Mutating a minibinder against an Adhaeribacter STAS/SEC14 domain-containing protein

A strand-borne tyrosine is the landmark of this site on the target, a STAS/SEC14 domain-containing protein from Adhaeribacter. Around it lie helices and loops that mix nonpolar and charged side chains. All structures and binding effects described here are computed, and none has been checked by experiment.

Target sequence: MILPETPDFFQIAYDTQTQIAELHWDRYTGSETFRDNYRMLAQFMKSHHLNCALINVRERGEVPYSDQAWLCQEVFPELITQTRKTVKLAYVINEIHFYALQSESPSGQMETYGDLLKMRFFLDEAAARQWLKAI

Starting binder, 91 residues: MLERLIEAIGRISIEDLEEVFSYIEKELPRFSPPTALRVIILMGAIRRIYIEFQRLRRGEESNWSKEELAENFFELVKLLVDLIAREERRR

Modelled complex:
């Protein structure tokens, strides 16, 4: 098992009982690191056969659009082909981001891509874990 | 019906798929940023499913069946078309 050493503002953990990858990310430190961190998450989920992740970015701050586009193009599609189970990503974000998402879309807090990928946004980790544990 | 969907995907070349995606990519700057990101996810997912389907057709191993890949391919295509159509009406 490879748990990469991370800076104080990026941590990946894994609970064998819940089968949830937990990622805590406190600071954006540039594009190269951002992309390496997501590659690390994808590889971690692949090697441990995980389809669920809690991604706490409440304190991370804004990410440039180009990095968001890269994430959408390279990471999320990769995740959906490495498992036969629905990939579920629970993002824990701050209130400003949460309500901005809600005002932009009728579904607001949830994005669904068939049975392959579901992403949902939360204000706190407890709600996120409950959603990830649900069928 | 599923057998016909599998045959339909088999007739699509990677060049045809990428030509359609290239056209959509040229239009992305006209989309709202959140919608453009969702379109990017859908195109990436469709591309990955298509590639996996073609690997199976060549006899390579996959955790997925041809049937599962075909169903997901067309569901994602429908979502992509619906999203684009909705964005065009917003304008």
């Amino acid at each position: 098992m490879i748990l990469p050493e991370t800076p104080d503002f990026f941590q990946i953990a894994y609970d064998t009982q819940t089968q949830i990858a937990e990622l805590h990310w406190d600071r954006y430190t540039g594009s190269e690191t951002f992309r390496d961190n997501y590659r690390m998450l994808a590889q971690f989920m692949k090697s441990h056969h995980l389809n669920c992740a809690l991604i706490n970015v409440r304190e991370r701050g804004e990410v440039p659009y180009s990095d968001q586009a890269w994430l959408c193009q390279e990471v999320f599609p990769e995740l959906i082909t490495q498992t036969r189970k629905t990939v579920k990503l629970a993002y824990v974000i701050n209130e400003i981001h949460f309500y901005a998402l809600q005002s932009e879309s009728p579904s607001g807090q949830m994005e669904t891509y068939g049975d392959l990928l579901k992403m949902r946004f939360f204000l706190d980790e407890a709600a996120a874990r409950q959603w990830l544990k649900a069928i | 019906m599923l057998e016909r969907l599998i045959e339909a995907i088999g007739r699509i070349s990677i060049e045809d798929l990428e030509e359609v995606f290239s056209y959509i990519e040229k239009e992305l700057p006209r989309f709202s940023p959140p919608t453009a990101l969702r379109v990017i996810i859908l195109m990436g997912a469709i591309r990955r499913i298509y590639i996996e389907f073609q690997r199976l057709r060549r006899g390579e191993e996959s955790n997925w069946s041809k049937e599962e890949l075909a169903e997901n391919f067309f569901e994602l295509v429908k979502l992509l078309v619906d999203l684009i159509a909705r964005e065009e009406r917003r304008r």

The binder meets that tyrosine, Y113, with helices 3 and 4, while their connecting loop reaches target R84. Mutations are always in the binder, and each mutant is compared with the parent sequence, the best design so far.

The first mutant combines P34R and R48A in helix 3. P34 grazes target E104, and R48 rests on target P77, E78 and T81. The pair is predicted to be tolerated, leaving the parent sequence in place. R34 forms salt bridges with target E104 and E111, while A48 keeps only P77, so a gain may cancel a loss.

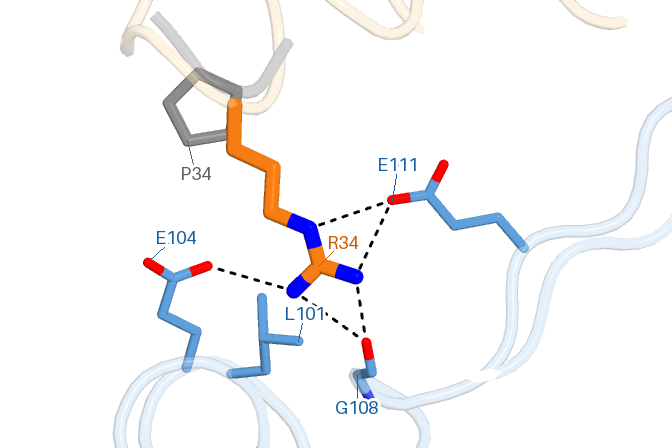
P34R near target L101, E104, G108 and E111, with the old side chain gray, the new one orange and target residues blue. Throughout, dashed lines are the polar contacts of just the one model drawn; the text counts only contacts that most of the models share.

P33N, L42W and R48N alter residues lying against target Y65, Y113 and the P77 patch, respectively; E75R alters one skimming target G114 and D115. This mutant ranks far worse. N48 hydrogen-bonds to the P77 backbone and R75 pairs with D115, so the contacts do not readily explain the drop.

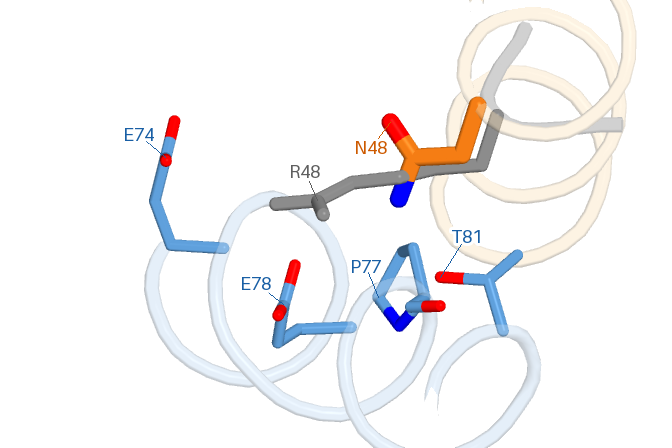
R48N beside target P77, E78 and T81.

P33F and A36V sit by target Y65, I40V replaces a contact with target A69, C72 and Q73, and N72S one with target L116. The predicted loss is large. V40 gives up A69, S72 hardly reaches L116, and binder L37 leaves Y65, suggesting looser packing around the shortened side chains.

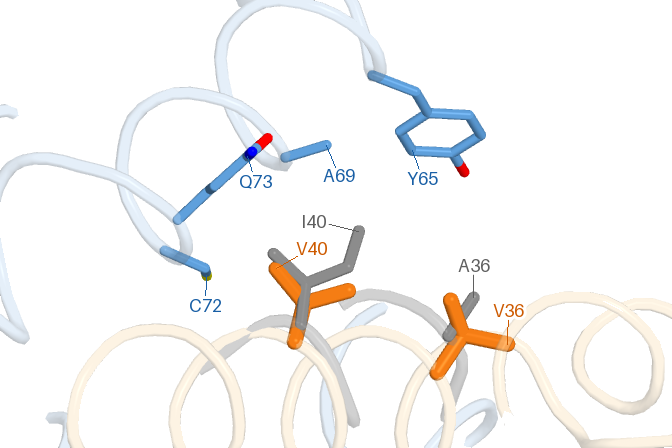
I40V and A36V with target Y65, A69, C72 and Q73.

G44V enlarges a glycine close to target P77, and N63Y replaces a loop residue whose backbone hydrogen-bonds to target R84. The pair scores far below the parent sequence. That bond disappears, and V44 settles on P77 as binder R48 leaves it, possibly through crowding.

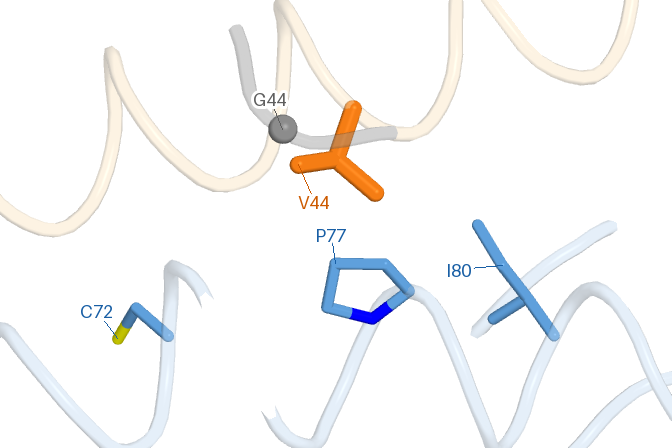
G44V among target C72, P77 and I80.

R48K changes the contact with the target's P77 patch, W64S that with R84 and L116, N72Y that with L116, and E75H a faint one with G114 and D115. The predicted effect is strongly negative. Although K48 forms a salt bridge with target E78, the binder shifts and its L37 loses most of its packing. Removing the tryptophan may deprive the loop of support.

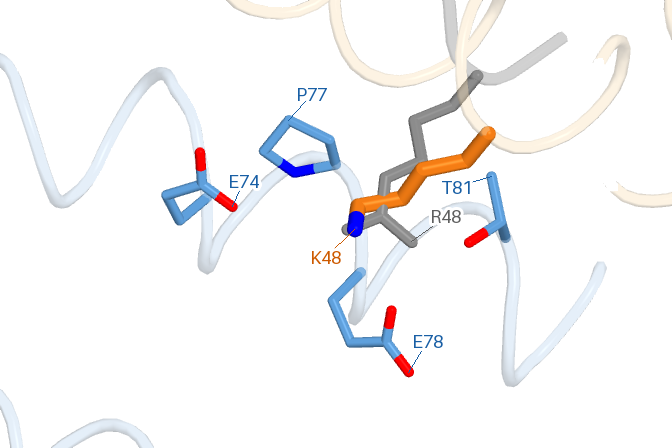
R48K beside target P77, E78 and T81.

L37I and I41L reshape residues that together span target Y65, Q68, A69, C72, F76 and Y113. With them come G44V, near target P77, and N63Q, at target R84. The mutant ranks far worse and has no reliably modeled placement, so contacts offer no explanation. G44V, now seen in two large losses, is one suspect.

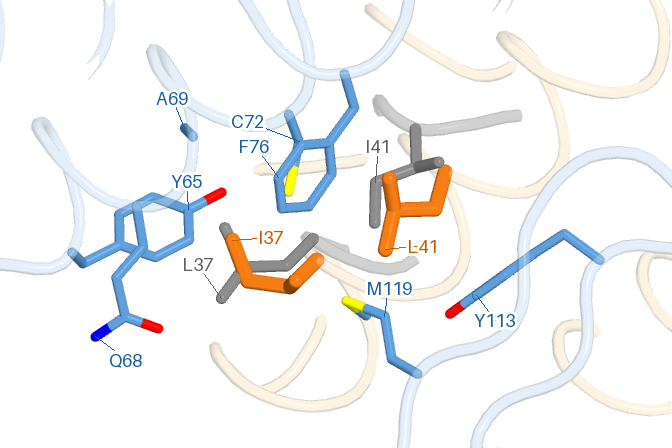
I41L and L37I with target Y65, C72, F76 and Y113.

P33Q and L42Y replace helix 3 residues lying on target Y65 and Y113, respectively. This mutant ranks better and becomes the parent sequence. Both contacts persist, and Y42 adds a hydrogen bond to the target T112 backbone. Tyrosine plausibly suits a strand offering both a ring and a backbone partner, though Q33 may contribute.

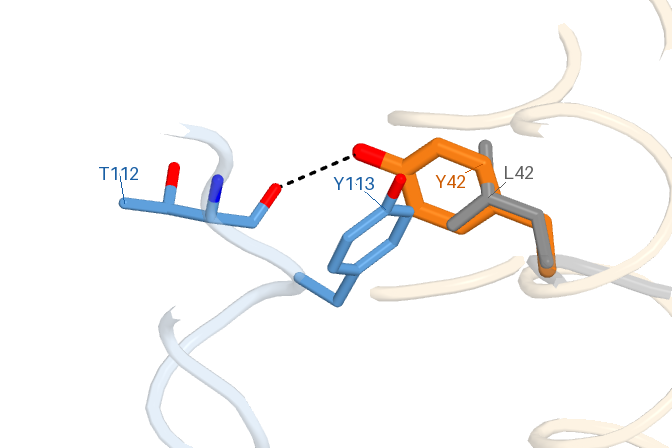
L42Y beside target T112 and Y113.

I41A trims a side chain touching target C72, F76 and Y113, and W64F one touching target T83, R84 and L116. The ranking is essentially unchanged, and neither is kept. A41 loses F76, but F64 retains R84 and L116 and adds target T81, which may compensate.

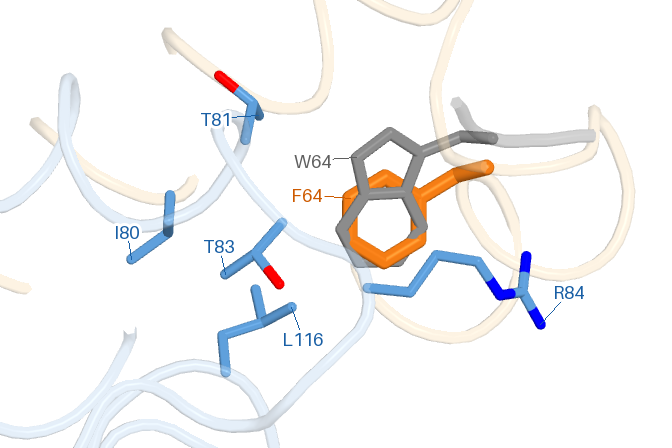
W64F among target T81, T83, R84 and L116.

A36E, L37K and I40M alter the face along the target helix from Y65 to Q73, while Y42M replaces the partner of target T112 and Y113. The set is predicted to be severely damaging. K37 hydrogen-bonds to target Q68 but abandons Y65 and A69, and M42 lacks the T112 bond. Placing a charge on a largely nonpolar patch is a likely cost.

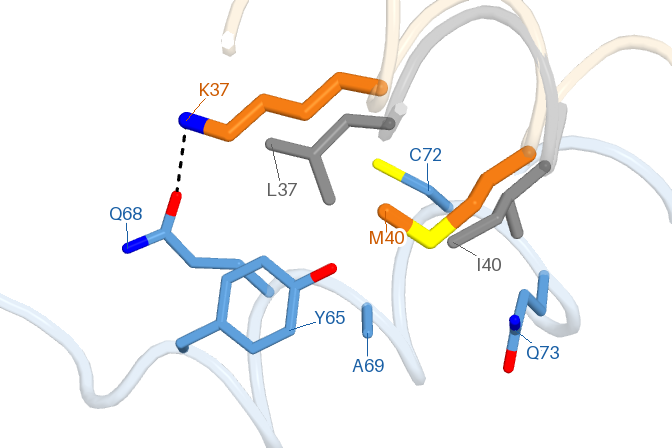
I40M and L37K with target Y65, Q68, A69, C72 and Q73.

P34A, near target E104, accompanies E68R, N72F and L76E in helix 4. There, E68 forms a salt bridge with target R84, N72 touches target L116, and L76 touches target Y113 and L116. The mutant scores below the parent sequence. The bridge is lost, E76 hydrogen-bonds to target T112 and Y113, and binder Q33 and L37 slide off target Y65. The new bonds apparently cannot repay those losses.

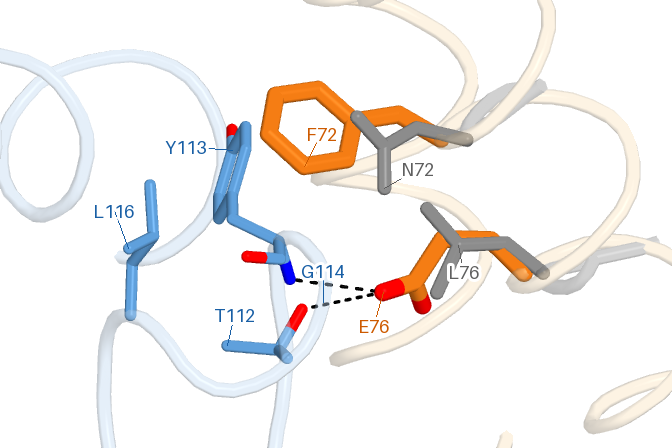
L76E and N72F near target T112, Y113, G114 and L116, with the old binder laid onto the new pose.

P34R, R38Q and A45L replace residues that only brush the target: P34 at E104, R38 at E111 and Y113, and A45 at P77 and I80. N72H changes a contact with target L116. The result is a predicted gain, and all four carry forward. R34 bridges to E104 and E111, Q38 hydrogen-bonds to E111, L45 covers P77, I80 and Y113, and H72 keeps L116. Charge pairing and fuller nonpolar packing probably help, but no mutation is isolated.

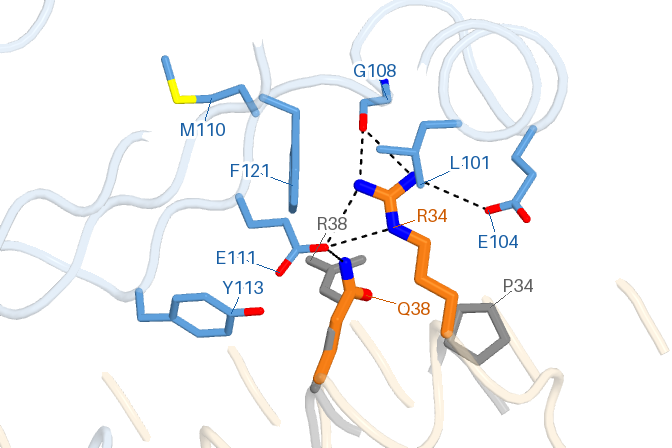
P34R and R38Q facing target L101, E104, G108, E111 and Y113.

I41P changes the residue on target C72, F76 and Y113, and L76F one now only skimming target Y113, G114 and L116. A large predicted loss follows. The new phenylalanine meets Y113 and L116, but P41 loses target F76 and binder R34 leaves target L101 and G108. Since alanine is tolerated at 41, proline probably acts by distorting helix 3.

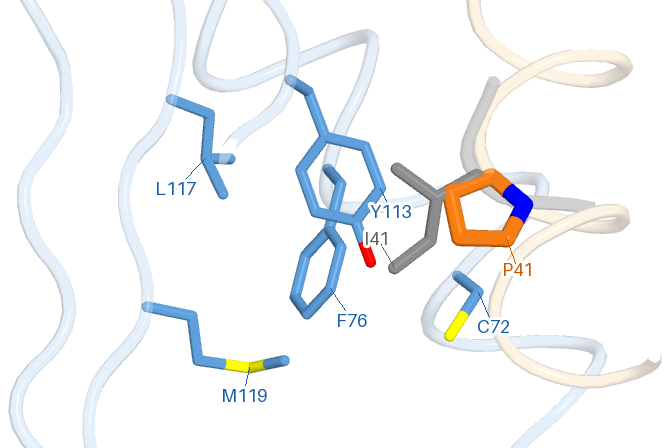
I41P with target C72, F76 and Y113.

R48V and E68W replace the salt-bridge partners of target E78 and R84, respectively. The predicted effect is neutral, and the parent sequence stays. V48 lies on target P77 and I80, and W68 on target D115 and L116. Binder E52 takes over the pairing with R84, perhaps cushioning the change.

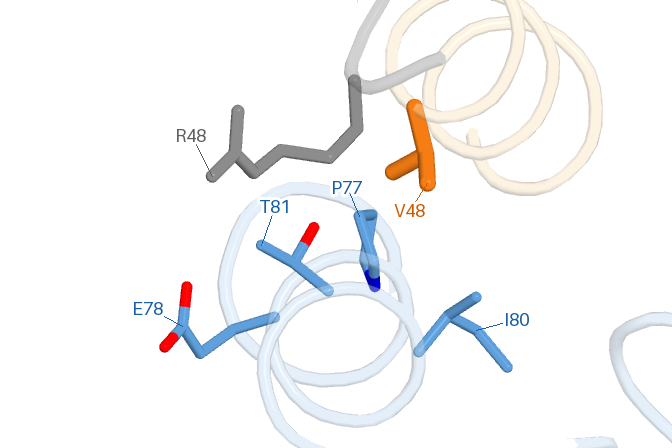
R48V beside target P77, E78, I80 and T81.

L37W enlarges the residue on the target's Y65 helix, I49Y and H72F change contacts with target L116, and N63D one with target T81 and R84. This mutant ranks far worse. W37 keeps its partners, but neither Y49 nor F72 holds L116, D63 loses the T81 bond, and binder R34 loses target E104. These scattered losses may add up.

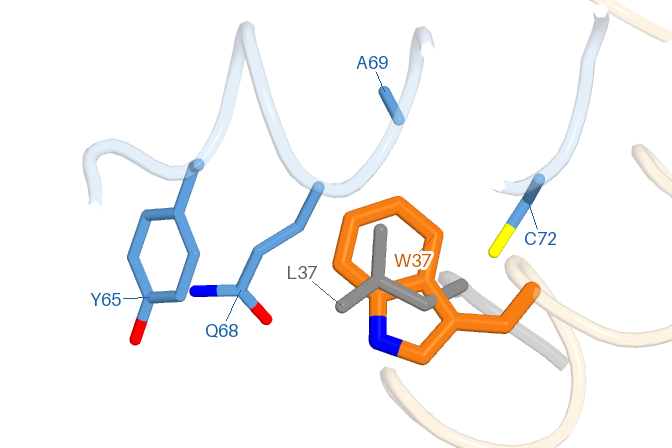
L37W against target Y65, Q68, A69 and C72.

Q38W and N63W replace residues hydrogen-bonded to target E111 and to target T81 and R84, respectively. The predicted effect is negative. Those bonds survive, although W38 no longer touches target Y113; the contacts give no clear cause.

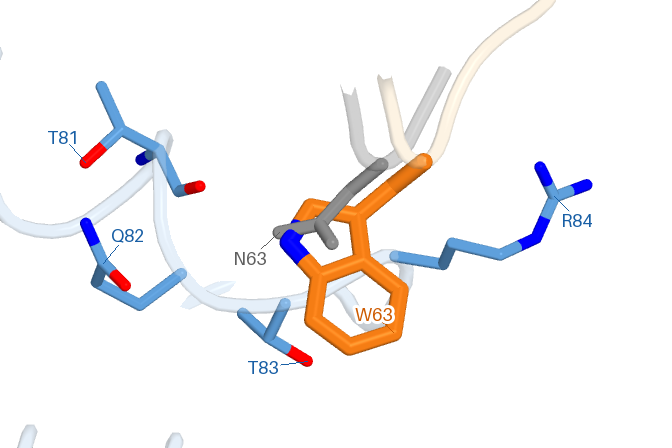
N63W beside target T81, Q82, T83 and R84.

I40Y changes the contact with target A69, C72 and Q73, and I41V that with target C72, F76 and Y113. The mutant scores about level with the parent sequence and is not adopted. V41 keeps its partners and Y40 trades C72 for target Y65, so overall packing seems preserved.

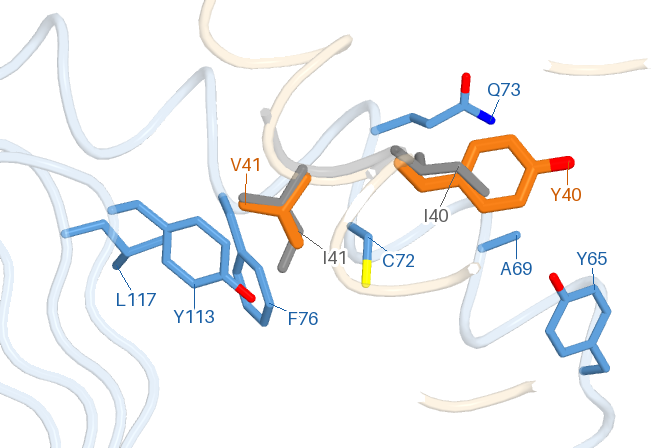
I41V and I40Y with target Y65, A69, C72, Q73, F76 and Y113.

L37F replaces the leucine on target Y65, Q68, A69 and C72, and L76Y the one skimming target Y113, G114 and L116. The pair is predicted to be tolerated but is not carried forward. F37 keeps the same partners, and Y76 hydrogen-bonds to the target backbone at Y113, D115 and L116. Binder I49 loses L116, possibly offsetting those bonds.

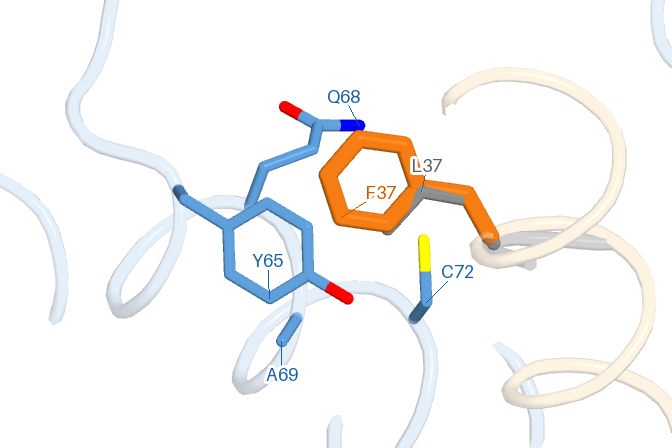
L37F against target Y65, Q68, A69 and C72.

The best design ranks above the start and carries P33Q, P34R, R38Q, L42Y, A45L and N72H: MLERLIEAIGRISIEDLEEVFSYIEKELPRFSQRTALQVIIYMGLIRRIYIEFQRLRRGEESNWSKEELAEHFFELVKLLVDLIAREERRR

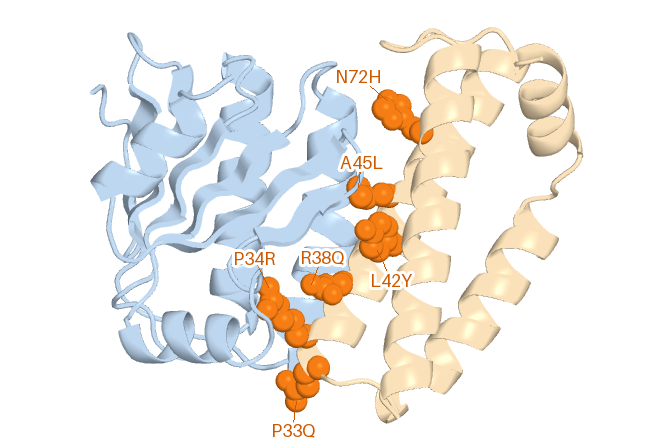
The final complex, with the target pale blue, the binder pale orange and side chains that differ from the start as orange spheres.

The predictions favor a nonpolar helix 3 face, with binder positions 37, 40, 41 and 45 covering the target from Y65 to I80 and reaching Y113. Size has some latitude, since F37, Y40, and V41 or A41 appear in tolerated mutants. Around this core, the favored combinations supply glutamine at 33 on target Y65, arginine at 34 for target E104 and E111, glutamine at 38 for E111, and tyrosine at 42 for the target T112 backbone. At the other end, the best design holds target T81, R84 and L116 with asparagine at 63, an aromatic at 64 and isoleucine at 49, while the salt bridges from 48 and 68 appear replaceable.

Binder changes to avoid, each inferred from combined mutations, are proline at 41, a charge at 37 or 76, valine at 44, a small polar residue at 64, and replacement of N63. Added hydrogen bonds or salt bridges do not guarantee a predicted gain, especially when existing packing is lost.